Researcher: The surface in question is a mostly helical face, with an adjoining loop, on a Bacterial toxin 28 domain-containing protein from Bradymonadales. The binder is a nanobody.

Target sequence: MSSPRGSPGVLVHNQCFPLSDRYSADNYLDKLDRSHLEAVARESRGEVVARRPDGQPFDHIQEVADARQGIGNTIRDVNARLACPGTSVDERAALEVALSRASSIRDNVDNYLRNSGALNSVLEKTR

Starting nanobody: DVQLVESGGGLVQPGGSLRLSCAASESFFSRNQAAWYRQGPGEQRELVAVIYGVLGTHYADSVKGRFTISRDNAKNMVYLLMSNLRPEDTAVYYCNRLSSTPWGQGTQVTVSS

Structure prediction before any mutation:
Amino acid sequence: MSSPRGSPGVLVHNQCFPLSDRYSADNYLDKLDRSHLEAVARESRGEVVARRPDGQPFDHIQEVADARQGIGNTIRDVNARLACPGTSVDERAALEVALSRASSIRDNVDNYLRNSGALNSVLEKTR
Amino acid sequence: DVQLVESGGGLVQPGGSLRLSCAASESFFSRNQAAWYRQGPGEQRELVAVIYGVLGTHYADSVKGRFTISRDNAKNMVYLLMSNLRPEDTAVYYCNRLSSTPWGQGTQVTVSS
Repeated sequence: MSSPRGSPGVLVHNQCFPLSDRYSADNYLDKLDRSHLEAVARESRGEVVARRPDGQPFDHIQEVADARQGIGNTIRDVNARLACPGTSVDERAALEVALSRASSIRDNVDNYLRNSGALNSVLEKTR
Repeated sequence: DVQLVESGGGLVQPGGSLRLSCAASESFFSRNQAAWYRQGPGEQRELVAVIYGVLGTHYADSVKGRFTISRDNAKNMVYLLMSNLRPEDTAVYYCNRLSSTPWGQGTQVTVSS
């Protein structure tokens, strides 16, 4: 378990990153709905669910993997902000609500993917 | 440079209502969270309300049930509807993202006792 230099929340720098610099949960939630997760499950079994205009199969597994990574980035950044000494009590309360909701979304996605046998396919795309 | 413009403040009697508005540079509030802060005389700036897009809203305990944060994504505007105002709500109100810079000039709300 390494402590990367320049990571958010490192006391040597004594600055905290803004929550909104690189991420918005809203950008990803359209891609984590039931229809997208169903497409992933079918693709993990070898089906071609849709095709791009050039005729190549559309990659819903990659699309959902990217969206899941976006939620993961949000969770990581919220946790870094919660570890920041400058974050006020009221800001901590707001961040904990965001953490709870983002975590619930990711857990629901992961449970669906696990139950459908597709979770490993998605995780392989995020590496 | 990001520009944040708060408006809608004024002098109001206790029990009154005001609606604050916040305009920002096009990209600042697009799909990100938005927040209202306030700073009373001699006090530190404190968080009042947050909206996280689809993740929902959060309010400071002192304003729950009285204040409502909202967004108009098409207009890139953020609002704070304040009802049942009290003298302790007297402050300069600022919009921003959580723990972000820069800050606008704010809008003064004064609740006369």

What does that surface offer?

Modeller: It mixes aliphatic side chains and tyrosines with charged residues. Every structure and outcome we discuss is computed, not measured. Numbering runs sequentially along each chain and follows no antibody scheme. The starting nanobody, our first baseline, has no reliable placement on the target.

Researcher: How does Y52G+H58F+L98R+S99A fare?

Modeller: It ranks worse than the start. CDR2 loses a ring at 52 and gains a less polar one at 58, while CDR3 gains a charge and loses a hydroxyl. Neither design docks convincingly, so contacts cannot explain the difference.

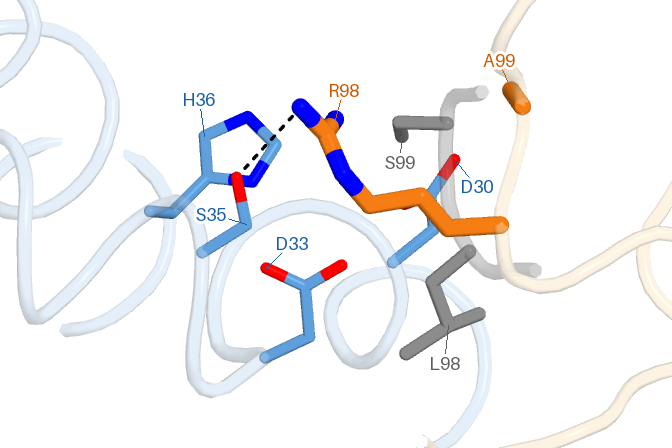
L98R and S99A, with old side chains gray, new ones orange, and target Asp30, Asp33, Ser35 and His36 blue. These views use one predicted model apiece and draw its polar contacts as dashes; a bond that most other predictions lack is treated as absent in the text.

Researcher: What about L55Q+H58L, both in CDR2?

Modeller: The calculation disfavors it. Position 55 turns polar and 58 turns aliphatic, but there is still no dependable interface to interpret. The start remains the baseline.

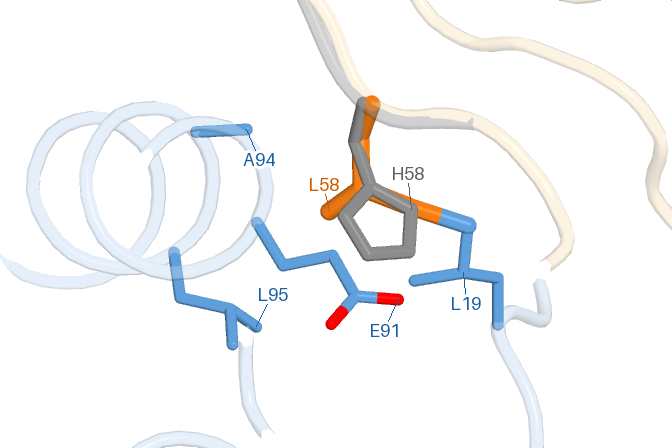
H58L with target Leu19, Glu91, Ala94 and Leu95.

Researcher: And R31K+Q33P+V54F+H58Y?

Modeller: This variant ranks far better and becomes the baseline, now with a well-defined pose. In CDR1, Lys31 rests against target Asp21, and Pro33 against target Leu19 and Tyr23. In CDR2, Phe54 sits among target Tyr23, Ala25, Tyr28, Leu29, Ile71, Thr74 and Ile105, while Tyr58 covers target Ala93, Ala94 and Val97.

A phenyl ring plausibly fills that largely nonpolar pocket better than valine can, and the small alanines leave room for a flat tyrosine. The substitutions arrive together, so none earns the credit alone.

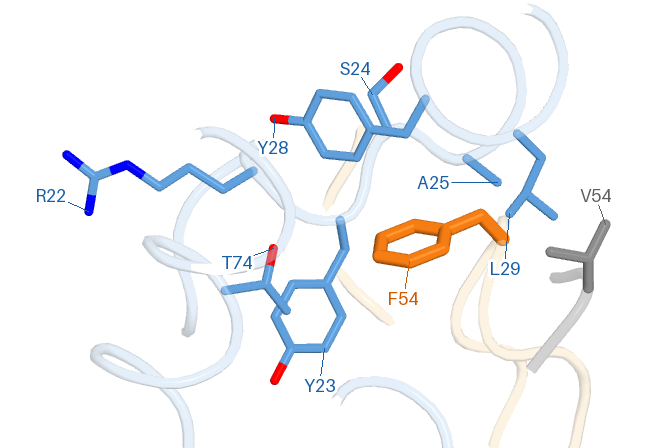
V54F with target Tyr23, Ala25, Tyr28, Leu29 and Thr74.

Researcher: What does K31R+F54I do?

Modeller: It is predicted to destabilize the complex greatly. The baseline has Lys31 on target Asp21 and Phe54 in the pocket, whereas the variant has no trustworthy pose. Arginine keeps the charge and isoleucine stays hydrophobic, so shape probably matters at one or both positions.

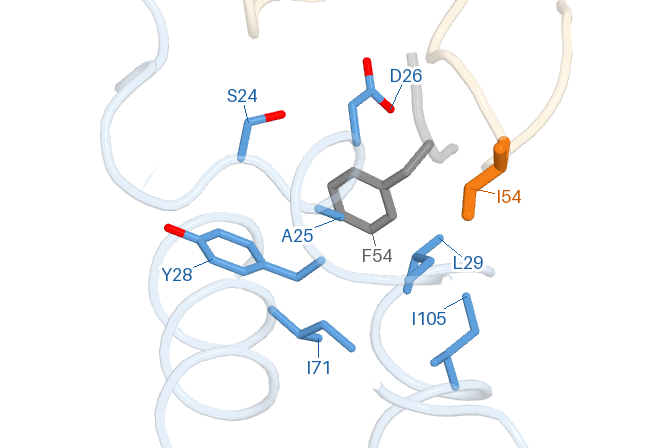
F54I with target Ala25, Tyr28, Leu29, Ile71 and Ile105.

Researcher: How about Y58H+S99P?

Modeller: It ranks far worse, and the docking becomes uncertain. In the baseline, Tyr58 covers its nonpolar patch, and Ser99 in CDR3 hydrogen-bonds to target Glu91 and, through its backbone, to target Arg81. Histidine is smaller than tyrosine, and proline removes the serine hydroxyl and constrains the backbone. Either could be responsible.

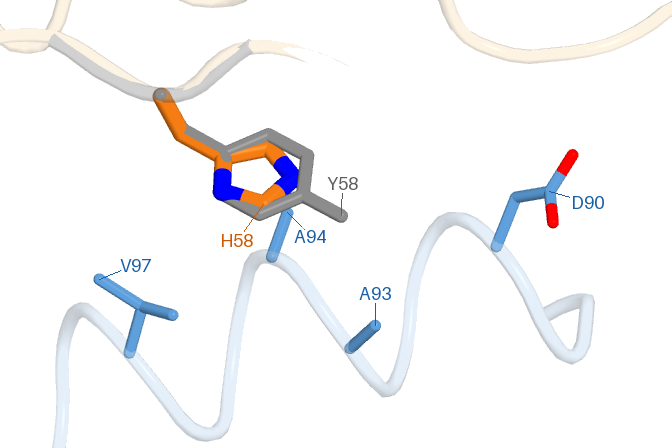
Y58H with target Asp90, Ala93, Ala94 and Val97.

Researcher: What happens with P33Y+F54M+L55E+R97I?

Modeller: It is strongly disfavored, with no clear binding mode. The baseline's Leu55 lies against target Ala98, Arg101 and Ala102, with a backbone hydrogen bond to that arginine. Glutamate may be costly to bury there despite the nearby positive charge. The variant also replaces compact Pro33 with a bulky ring and Phe54 with a flexible chain. Binder Arg97 has no consistent contact to lose.

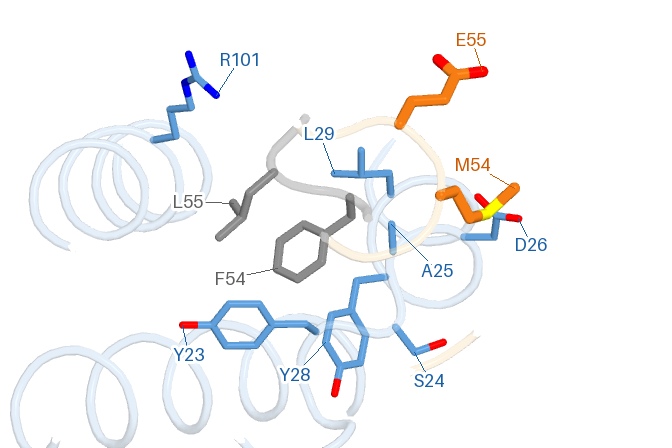
F54M and L55E with target Tyr23, Tyr28, Leu29 and Arg101.

Researcher: And F54G+Y58R?

Modeller: That pair ranks far below the baseline and cannot be placed reliably. Glycine leaves nothing to fill the pocket, and arginine brings a charge to where Tyr58 meets the target's alanines and valine. Losing aromatic packing is the likely cost.

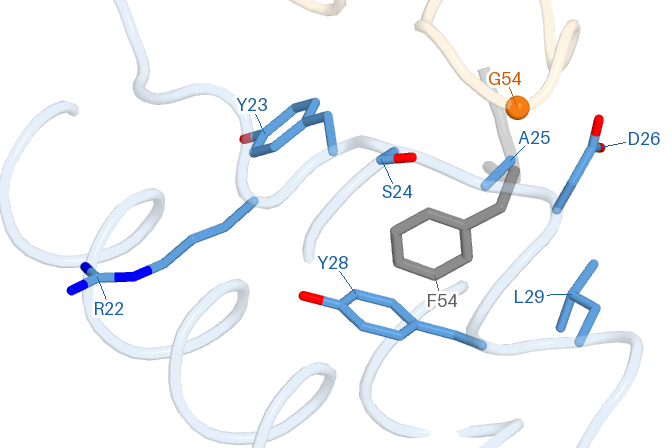
F54G with target Tyr23, Ala25, Tyr28 and Leu29.

Researcher: How does Y52F+S99G compare?

Modeller: It ranks better, and both substitutions join the baseline. Tyr52 in CDR2 touches target Ala94 and Ala98 and hydrogen-bonds to the Ala94 backbone. Phe52 gives up the bond, keeps both alanines and adds target Tyr23. Gly99 loses the bond to target Glu91 but keeps the backbone bond to target Arg81. These hydroxyls may not repay the cost of leaving water, though their separate effects are unknown.

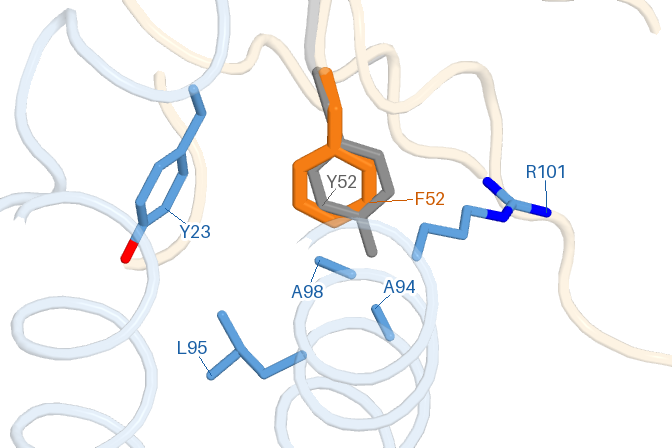
Y52F with target Tyr23, Ala94, Leu95 and Ala98.

Researcher: What about G53Y+L55D?

Modeller: The calculation strongly disfavors it. Gly53 only grazes target Tyr23, and Tyr53 finds no lasting partner. Asp55 loses the leucine's hold on target Ala98, Arg101 and Ala102. The nanobody shifts, separating its Pro33, Leu47 and Phe52 from target Leu19, Glu91 and Ala94, respectively. A short carboxylate probably suits the leucine's site poorly, and replacing glycine may strain CDR2.

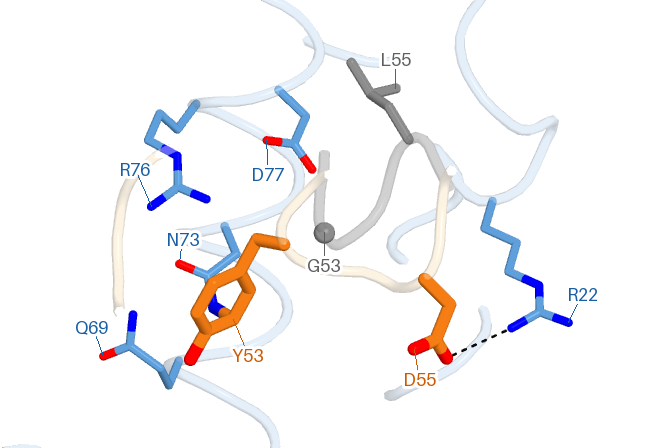
L55D and G53Y with target Arg22, Gln69, Asn73, Arg76 and Asp77.

Researcher: And F54Y+L55Y+L98I+G99H?

Modeller: It ranks far worse, with no credible pose. It adds a hydroxyl to the pocket-filling ring and enlarges neighboring residue 55. In CDR3, it changes the branching of Leu98, which touches target Leu95, and puts a ring on Gly99, whose backbone bonds to target Arg81. Crowding or buried polarity could explain the result.

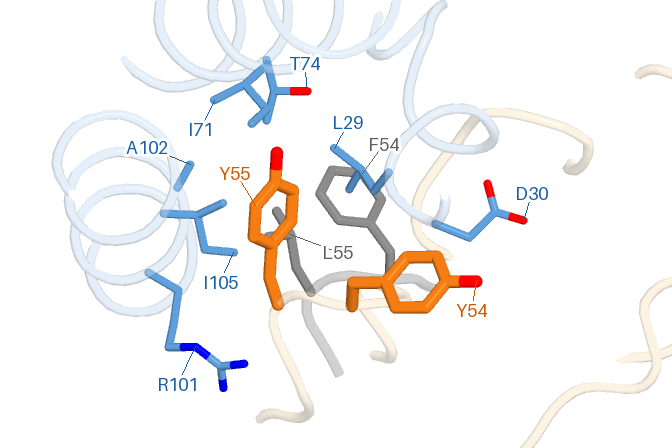
L55Y and F54Y with target Leu29, Ile71, Thr74, Arg101 and Ile105.

Researcher: What comes of F52L+L55Y+T57E+G99V?

Modeller: A large destabilization is predicted, and the pose moves. Leu52 touches target Val97 and Ala98 but leaves Tyr23 and Ala94. Tyr55 keeps the leucine's packing partners and adds target Thr74, yet binder positions 55 and 57 both lose their backbone bonds to target Arg101.

Val99 reaches target Glu91, Val50 meets target Ala94, and Tyr58 bonds to target Asp90. However, Phe54 leaves target Tyr28 and Ile71, and Tyr58 leaves target Val97. The new contacts apparently cannot compensate.

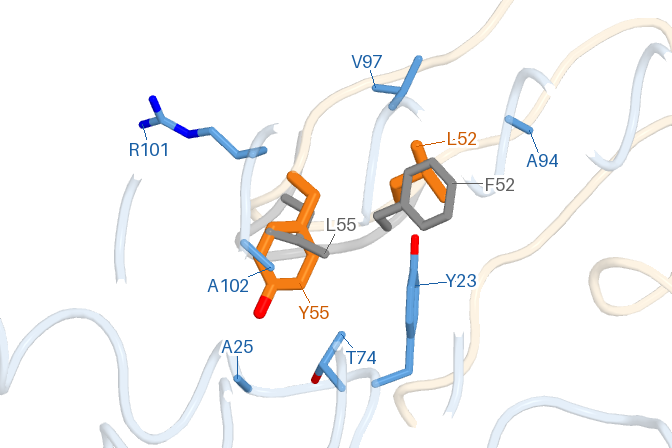
L55Y and F52L with target Tyr23, Thr74, Ala94, Val97 and Arg101.

Researcher: How does S30F+F52Y+G53Q+T101R do?

Modeller: It ranks worse. Tyr52 regains its bond to the backbone of target Ala94 but stops packing against target Tyr23, and Gln53 reaches target Asp26. Binder position 30 stays unengaged, and 101 loses a faint touch on target Met1. Elsewhere, Pro33, Phe54 and Tyr58 lose target Leu19, Tyr28 and Val97, respectively. That nonpolar packing may be worth more than the polar contacts gained.

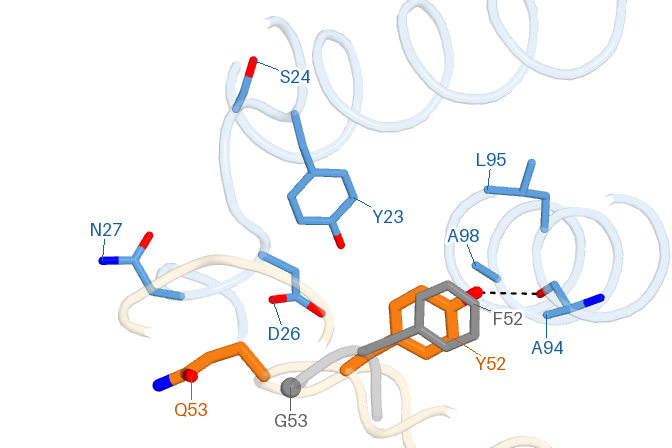
F52Y and G53Q with target Tyr23, Asp26, Ala94 and Ala98.

Researcher: And F52Y+F54S+L55I+Y58E?

Modeller: This one is heavily disfavored, and its placement is unresolved. Serine is small and polar for the pocket Phe54 occupies, and glutamate brings charge to the patch under Tyr58. With the packing residues at 52 and 55 also altered, CDR2 probably loses much of its hydrophobic fit.

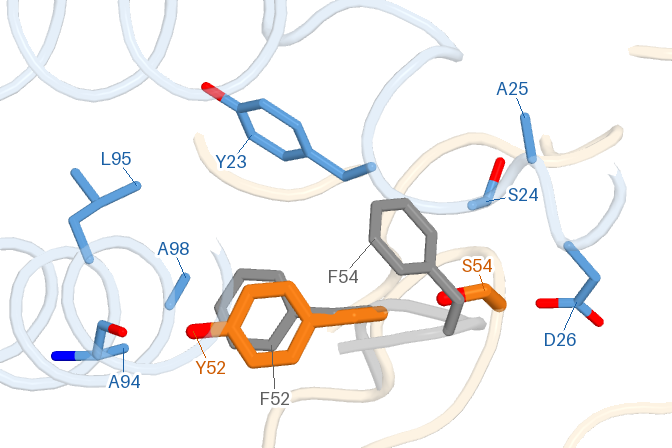
F54S and F52Y with target Tyr23, Ala25, Ala94, Leu95 and Ala98.

Researcher: What about L98T+S100F, in CDR3?

Modeller: It ranks far worse. Leu98 sits against target Leu95, whereas Thr98 only brushes target Pro18, Arg81 and Glu91. Framework Leu47 also loses target Glu91. Neither serine nor phenylalanine at 100 holds a contact, so the shorter, more polar residue at 98 is the likelier cause, though Phe100 could affect the loop's shape.

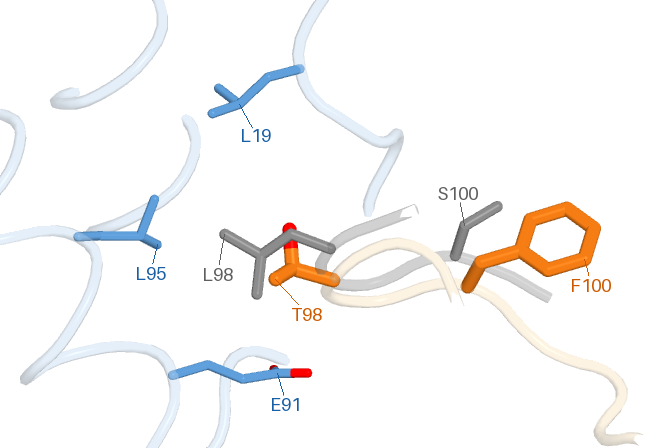
L98T and S100F with target Leu19, Glu91 and Leu95.

Researcher: How does G53M+L55N fare?

Modeller: It is predicted to destabilize the complex severely, leaving no settled pose. Asparagine is near leucine in size but polar, a likely mismatch for target Ala98 and Ala102. Methionine also replaces the flexible glycine beside target Tyr23, so the two effects cannot be separated.

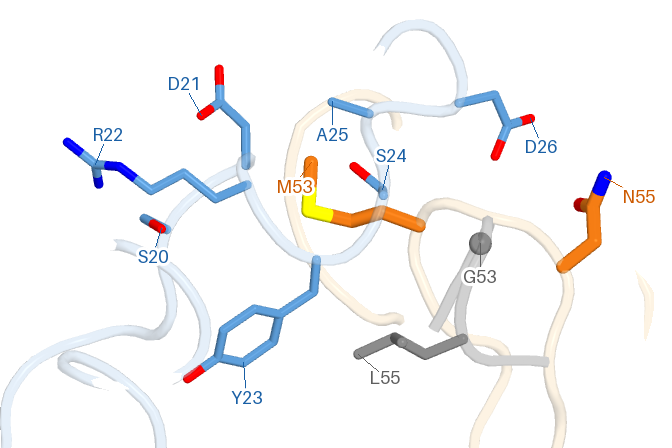
L55N and G53M with target Asp21, Arg22, Tyr23 and Ser24.

Researcher: And G56S+L98F?

Modeller: It ranks worse. Ser56 makes fuller contact with target Arg101 than glycine does, and Phe98 keeps target Leu95 while adding Glu91 and Ala94. But Phe54 loses target Ala25, Tyr28 and Ile71. Extra bulk elsewhere may keep that ring from seating fully.

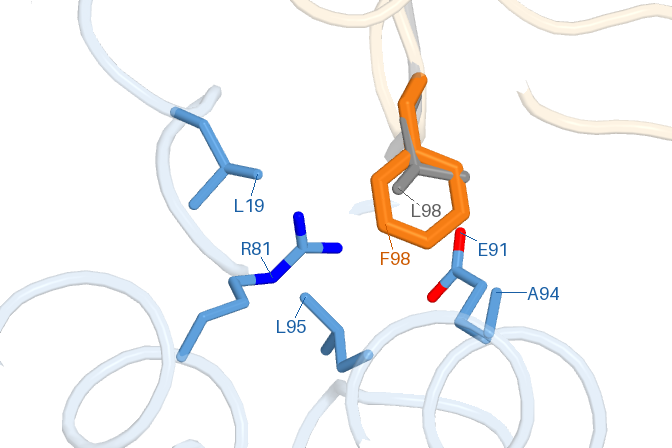
L98F with target Leu19, Arg81, Glu91, Ala94 and Leu95.

Researcher: What does N32R+T101I do?

Modeller: The calculation favors it, and it becomes the baseline. Asn32 in CDR1 only skims target Leu19, Ser20 and Asp21. Arg32 lies along them and hydrogen-bonds to the Leu19 backbone. Ile101 makes no persistent contact, where threonine grazes target Met1.

Phe54 gains a backbone-to-backbone bond with target Tyr23, and Leu55 now touches that tyrosine. Leu98 picks up target Glu91 as Leu47 releases it. Arginine's reach is a plausible source of the gain, but it is not tested alone.

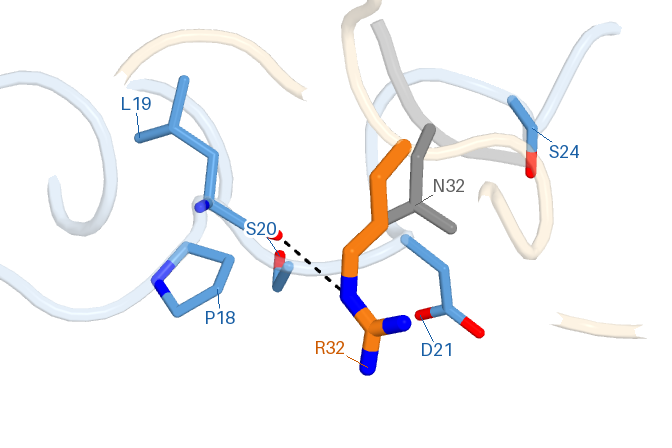
N32R with target Pro18, Leu19, Ser20, Asp21 and Ser24.

Researcher: What about P33I+F54N?

Modeller: It ranks far worse, and no dependable pose emerges. Isoleucine replaces the rigid proline lying against target Leu19 and Tyr23, and asparagine offers a small amide to the nonpolar pocket. The latter fits the pattern of other Phe54 replacements, though position 33 may contribute.

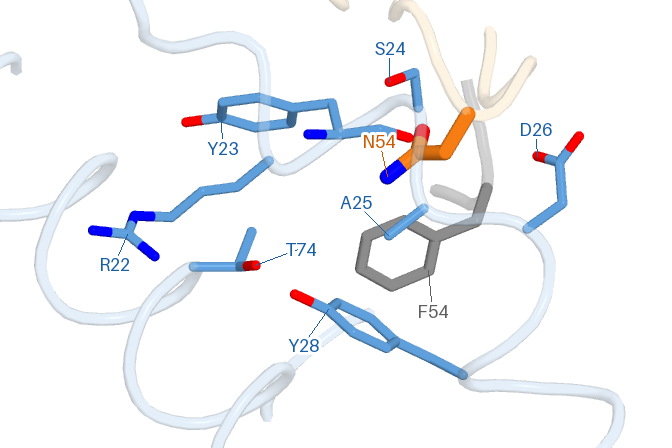
F54N with target Tyr23, Ala25, Tyr28 and Thr74.

Researcher: Which design ranks best overall?

Modeller: The one carrying R31K+N32R+Q33P+Y52F+V54F+H58Y+S99G+T101I. It ranks far better than the start and has a confidently predicted interface.

Final sequence: DVQLVESGGGLVQPGGSLRLSCAASESFFSKRPAAWYRQGPGEQRELVAVIFGFLGTYYADSVKGRFTISRDNAKNMVYLLMSNLRPEDTAVYYCNRLGSIPWGQGTQVTVSS

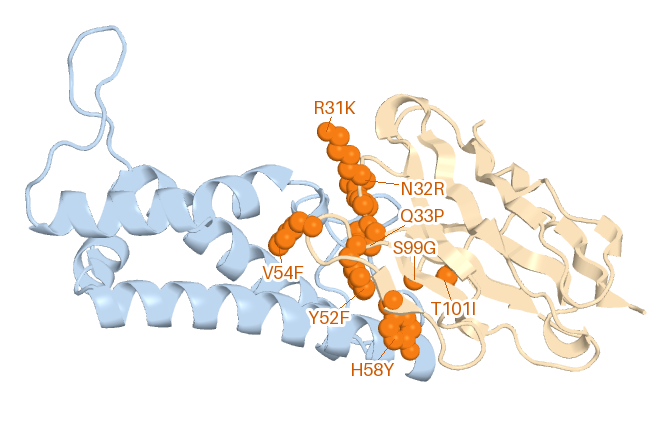
The final complex, with the target pale blue, the binder pale orange and side chains that differ from the start as orange spheres.

Researcher: So what does this target want from a binder?

Modeller: The predictions favor a hydrophobic CDR2, though each position's preference is inferred from combined substitutions. Phe54 fills the pocket lined by target Tyr23, Tyr28, Leu29, Ile71, Thr74 and Ile105. Phe52, Leu55 and Tyr58 cover the target helix from Ala93 to Ala102, and the backbones of Leu55 and Thr57 bond to target Arg101.

Around that core, they favor a long hydrogen-bond donor at 32 and a compact proline at 33 against the target's loop, and leucine at 98 against target Leu95. The framework adds hydrogen bonds from Tyr37 to target Glu91 and from the Leu47 backbone to target Asp90.

They disfavor variants with smaller, nonaromatic or more polar residues at 54, polar or bulky ones at 55, charge at 58, or side chains in place of Gly53. Above all, they argue against adding contacts elsewhere at the cost of Phe54's fit in its pocket.